A minibinder for an MmcQ/YjbR family protein

A tryptophan on a surface loop, next in sequence to a lysine, marked the binding site on the target, an MmcQ/YjbR family DNA-binding protein from Oscillospiraceae. The binder was a helical protein of 71 residues.

Target sequence: MDFRSPDRDAVLNHAEEAFGDQPEYLWMKFPRDAVLRHRDNAKWYALVLEVPRCKVGLEGEGMVDILDVKCDPILIGSLLHERGFRPAYHMNKANWITILLDGSLPEDQVFDLLHLSFELTRKKR

Starting binder: SDDDDDMFDEMVDLWARLRSADDREREALIYRLIRIIDELIRRNPDNPNYVEFLPALREELEEELRAIRRQ

All structures were predicted, and each effect came from comparing computed interfaces rather than from measurement. Every step mutated the reference, meaning the best design up to that point, and was judged against it.

The first step, E52R in a binder loop, was strongly disfavored by the calculation. E52 had formed a salt bridge with target K55, and the variant could not be placed reliably on the target. Arginine probably turned an attraction into a repulsion between positive charges.

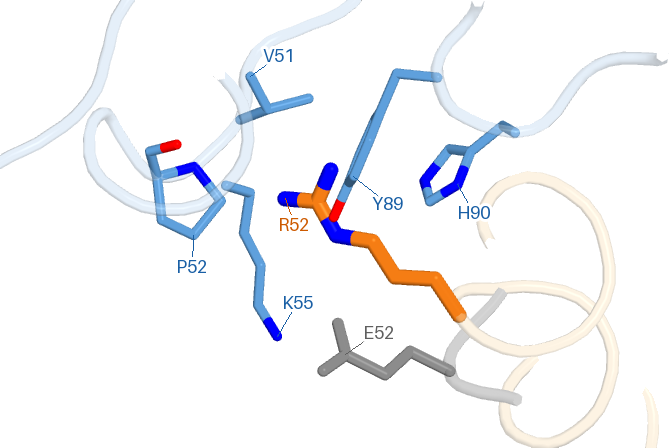
E52R overlaid on the reference pose near target K55, Y89 and H90, with the old side chain gray, the new one orange and target residues blue. These views use one predicted model apiece and draw its polar contacts as dashes; only those that persist from model to model count as bonds in the text.

With D13G in helix 1, predicted binding was essentially unchanged. Glycine gave up a salt bridge to target R37 and packing against A42. Binder D5 and D6 also lost salt bridges, while new contacts from S1 and D5 to target N92 may have compensated. Aspartate was retained.

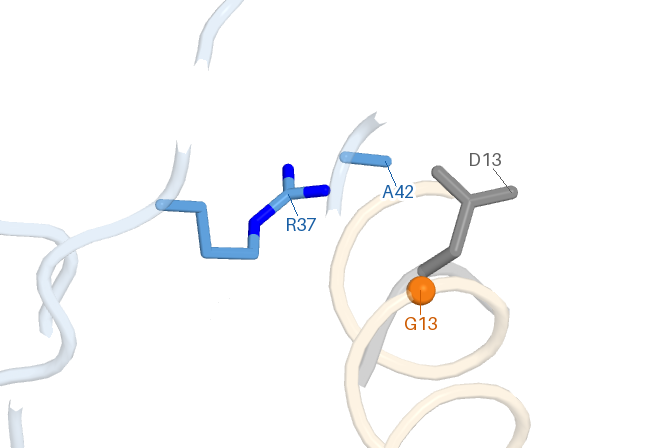
D13G beside target R37 and A42.

The helix 1 pair D6N/F8Y was predicted to impair binding severely. D6 had paired with target K43, and F8 had rested against target W44. The variant had no dependable bound arrangement. Either the lost charge or a hydroxyl added in nonpolar surroundings could have been responsible.

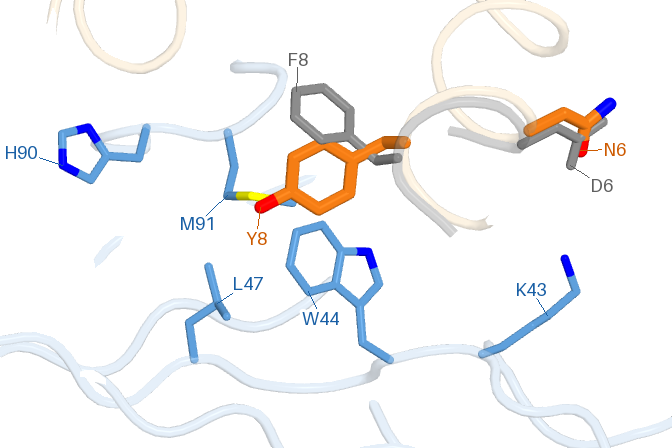
D6N/F8Y overlaid on the reference pose near target K43, W44, L47, H90 and M91.

F53E, in helix 3, greatly reduced predicted binding. The phenylalanine had lain against target W27, F30 and H90, and no convincing complex emerged with glutamate. Burying a carboxylate among these rings would probably strip it of water with little in return.

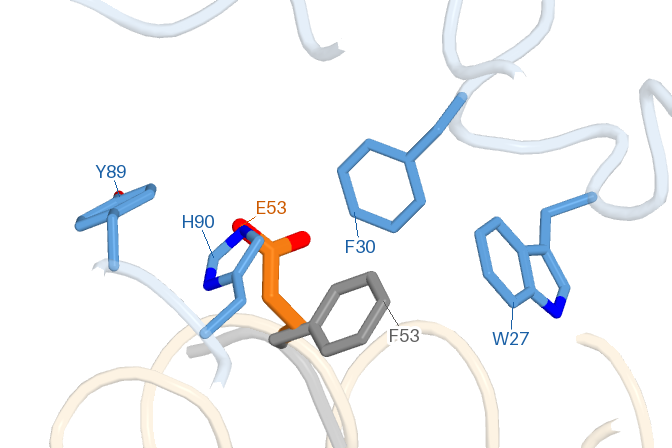
F53E overlaid on the reference pose among target W27, F30, Y89 and H90.

M7L/W15F, both in helix 1, left predicted binding about level and was not adopted. Neither side chain at position 7 made a lasting target contact. F15 still packed against target L26 and W27 but, lacking the indole NH, lost the hydrogen bond to the L26 backbone. The salt bridge from binder D6 to target K43 also disappeared.

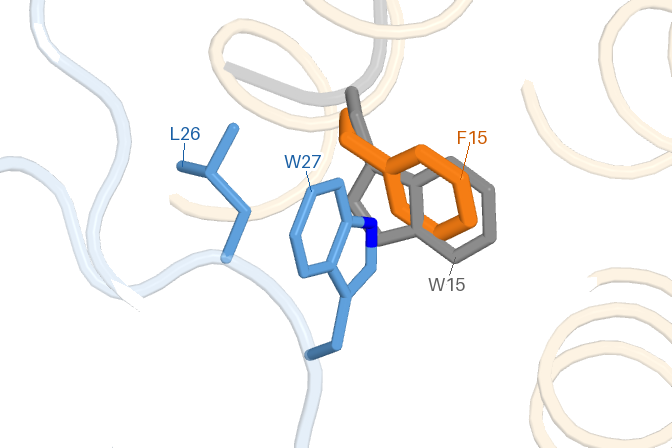
W15F, from M7L/W15F, beside target L26 and W27.

W15F alone was neither favored nor disfavored, and the starting design remained the reference. The ring again kept its packing without the hydrogen bond, while binder S1 gained a backbone hydrogen bond with target N92. Aromatic packing thus appeared to be the main contribution of position 15.

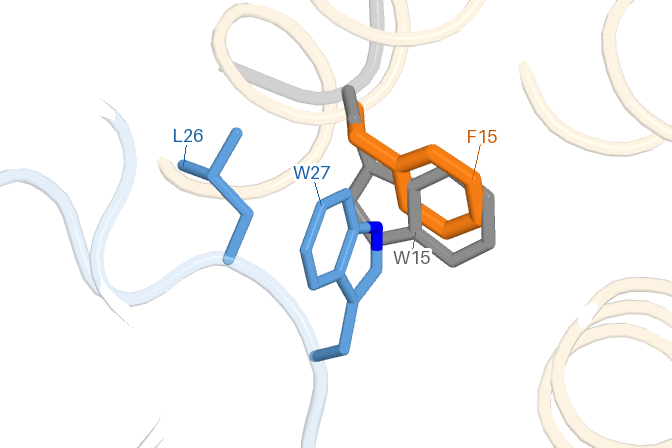
W15F with target L26 and W27.

V12I in helix 1 was predicted to improve binding, and the variant became the reference. Both side chains packed against target W44. Nearby, binder F8 gained contact with target M91, and D9 stopped packing against target K43 while keeping its salt bridge. The extra carbon of isoleucine plausibly filled the space beside W44 more completely.

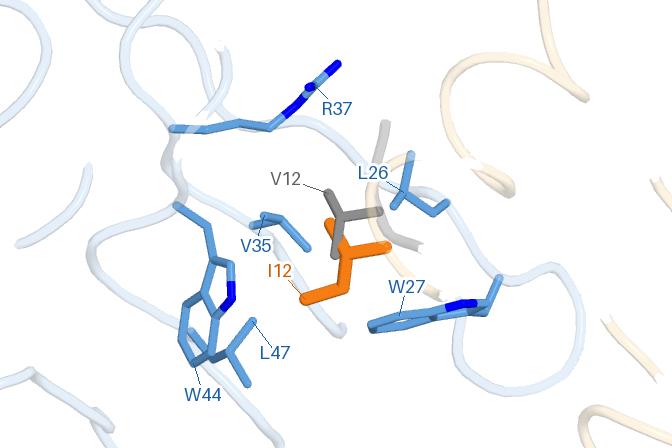
V12I among target V35, R37, W44 and L47.

The calculation heavily disfavored N49K/F53W. Loop residue N49 had contacted target Y89 and H90, and F53 had occupied the adjoining aromatic patch, but the variant's position on the target was uncertain. A positive charge near a lysine-rich surface or an oversized ring might explain this, and the step did not separate the two.

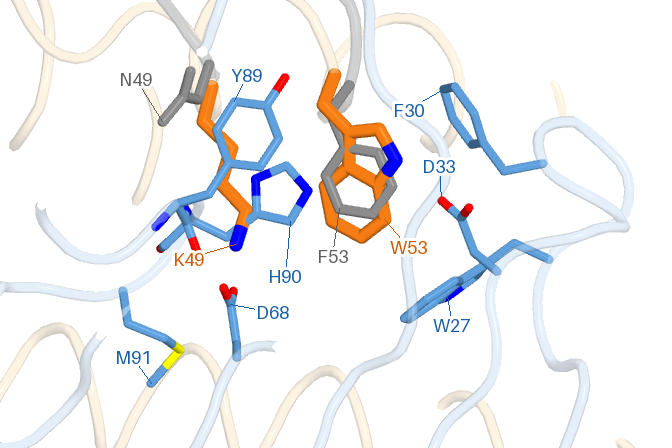
N49K/F53W overlaid on the reference pose near target W27, F30, Y89 and H90.

D9Q in helix 1 made no appreciable difference to predicted binding and was set aside. Aspartate had formed a salt bridge with target K43 and a hydrogen bond with W44. Glutamine packed against both and bonded to the W44 backbone, while binder D5 gained a hydrogen bond to target W96. The gains seemed to balance the lost ion pair.

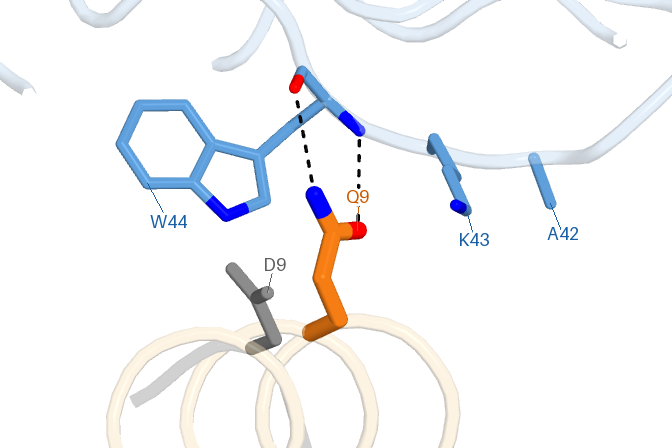
D9Q beside target A42, K43 and W44.

D5E/F53M was favored by the calculation, and both mutations joined V12I in the reference. In the preceding reference, D5 had only grazed the target. The longer glutamate reached from helix 1 to form a salt bridge with target K70, hydrogen bonds with N95 and W96, and packing with M91 and W96. M53 kept only target F30 of the phenylalanine's partners. Binder D2 also paired with target K93, and N49 bonded to the backbone of target Y89. The contacts suggested a gain around position 5, but neither mutation was tested alone.

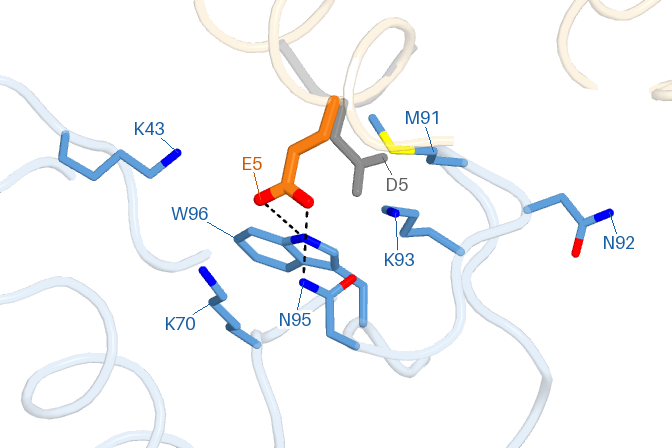
D5E, from D5E/F53M, among target K70, M91, N95 and W96.

E5F was predicted to diminish binding sharply. Phenylalanine retained only the packing against target W96, and the salt bridge from binder D2 to target K93 was lost too. A ring apparently could not replace a carboxylate where the target offered a positive charge and hydrogen-bond donors.

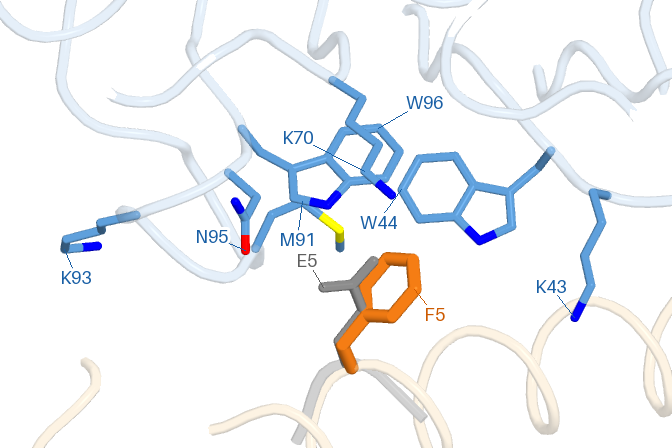
E5F near target K70, M91, K93, N95 and W96.

After N49D, predicted binding was much reduced. Aspartate packed against target Y89 and H90 but lost the hydrogen bond to the Y89 backbone, perhaps because its side chain lacks the donor of an amide. Binder M53 gained contact with target H90, whereas F8 lost target L47 and H90, and D2 lost target K93. Despite its similar shape, the charged residue seemed to unsettle the wider interface.

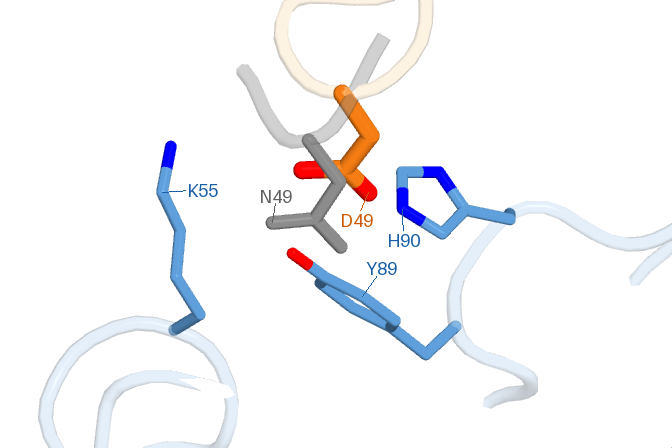
N49D near target K55, Y89 and H90.

The loop mutation P48K left predicted binding much as it was and was not kept. Proline and lysine each only brushed target K55, consistent with a position at the rim of the site.

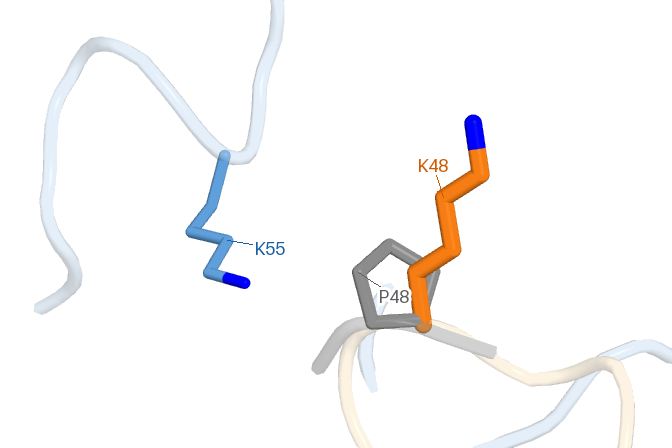
P48K beside target K55.

D9Q, now made in the reference carrying D5E/V12I/F53M, was predicted to boost binding and was carried forward. Glutamine again traded the salt bridge with target K43 for packing against K43 and W44, but this time it bonded to the backbones of both A42 and W44. Binder E5 also gained contact with target W44, and I12 with target R37. Since the same mutation had earlier been neutral, its benefit probably depended on how D5E/F53M had seated the binder.

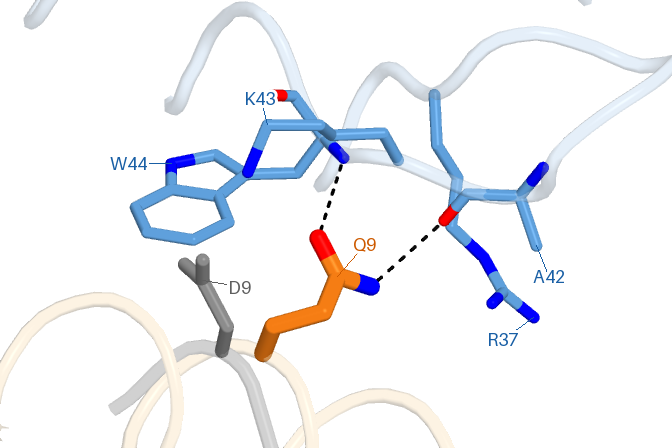
D9Q with target R37, A42, K43 and W44.

Predicted binding was effectively unchanged by W15F/L61V, so the reference stood. F15 once more lay against target L26 and W27 without the backbone hydrogen bond, and binder A16 picked up contact with L26. Position 61 in helix 3 had no persistent target partner before or after.

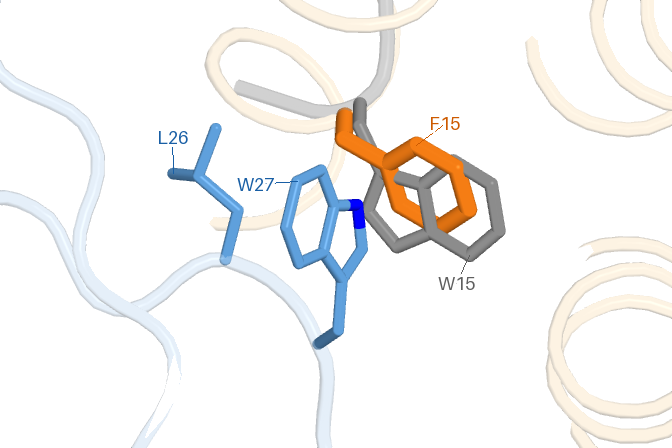
W15F, from W15F/L61V, beside target L26 and W27.

I34F in helix 2 was neutral in the calculation and was not adopted. Neither side chain engaged the target consistently, so the larger ring presumably had nothing to add to the interface.

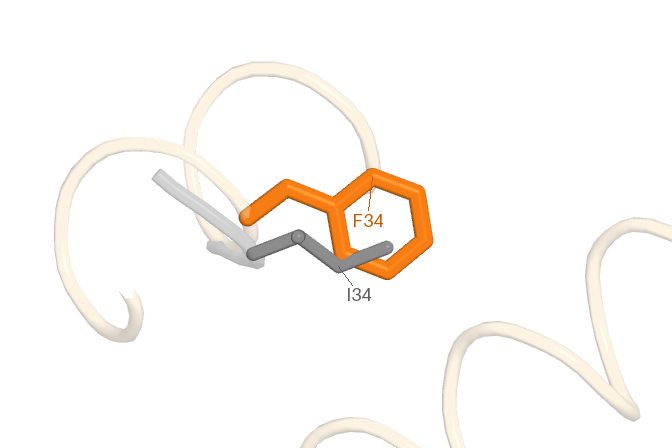
I34F, with no target residue close enough to be drawn.

The best design overall carried D5E/D9Q/V12I/F53M. Its predicted binding was greatly improved over the start, and its interface was modelled with confidence.

Final binder: SDDDEDMFQEMIDLWARLRSADDREREALIYRLIRIIDELIRRNPDNPNYVEMLPALREELEEELRAIRRQ

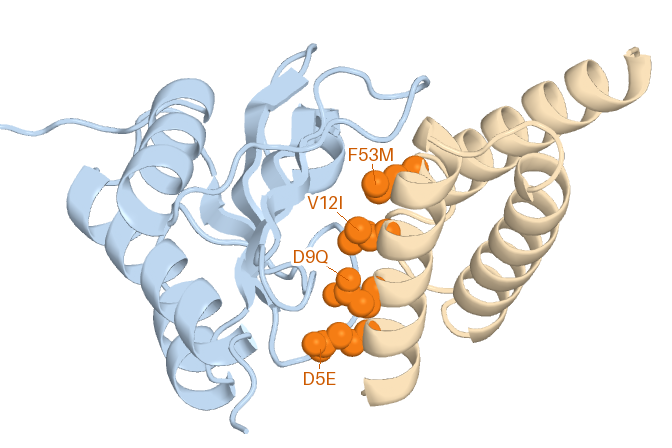
The final complex, with the target pale blue, the binder pale orange and the side chains that differ from the start as orange spheres.

The predictions favored a binder whose first helix gathered around target W44. Position 5 was best served by glutamate, which in the final model paired with target K43 and K70 and bonded to W96. F8 and I12 supplied nonpolar packing, and glutamine at position 9 bonded to the target loop's backbone, an advantage seen only with E5 and M53 present. The target patch of L26, W27 and F30 suited an aromatic residue at binder position 15, either tryptophan or phenylalanine, and hydrophobic side chains such as M53 and L57. In the binder loop, the calculation preferred asparagine at 49 for the backbone of target Y89, and glutamate at 52 near target K55. Binder E60 and E63 engaged the target loop around K29, although they were never varied.

The predictions argued against arginine at 52, an acid at 49 or 53, and phenylalanine at 5, as well as the combinations D6N/F8Y and N49K/F53W. Mutations at positions 7, 34, 48 and 61, which made little or no target contact, brought no predicted gain.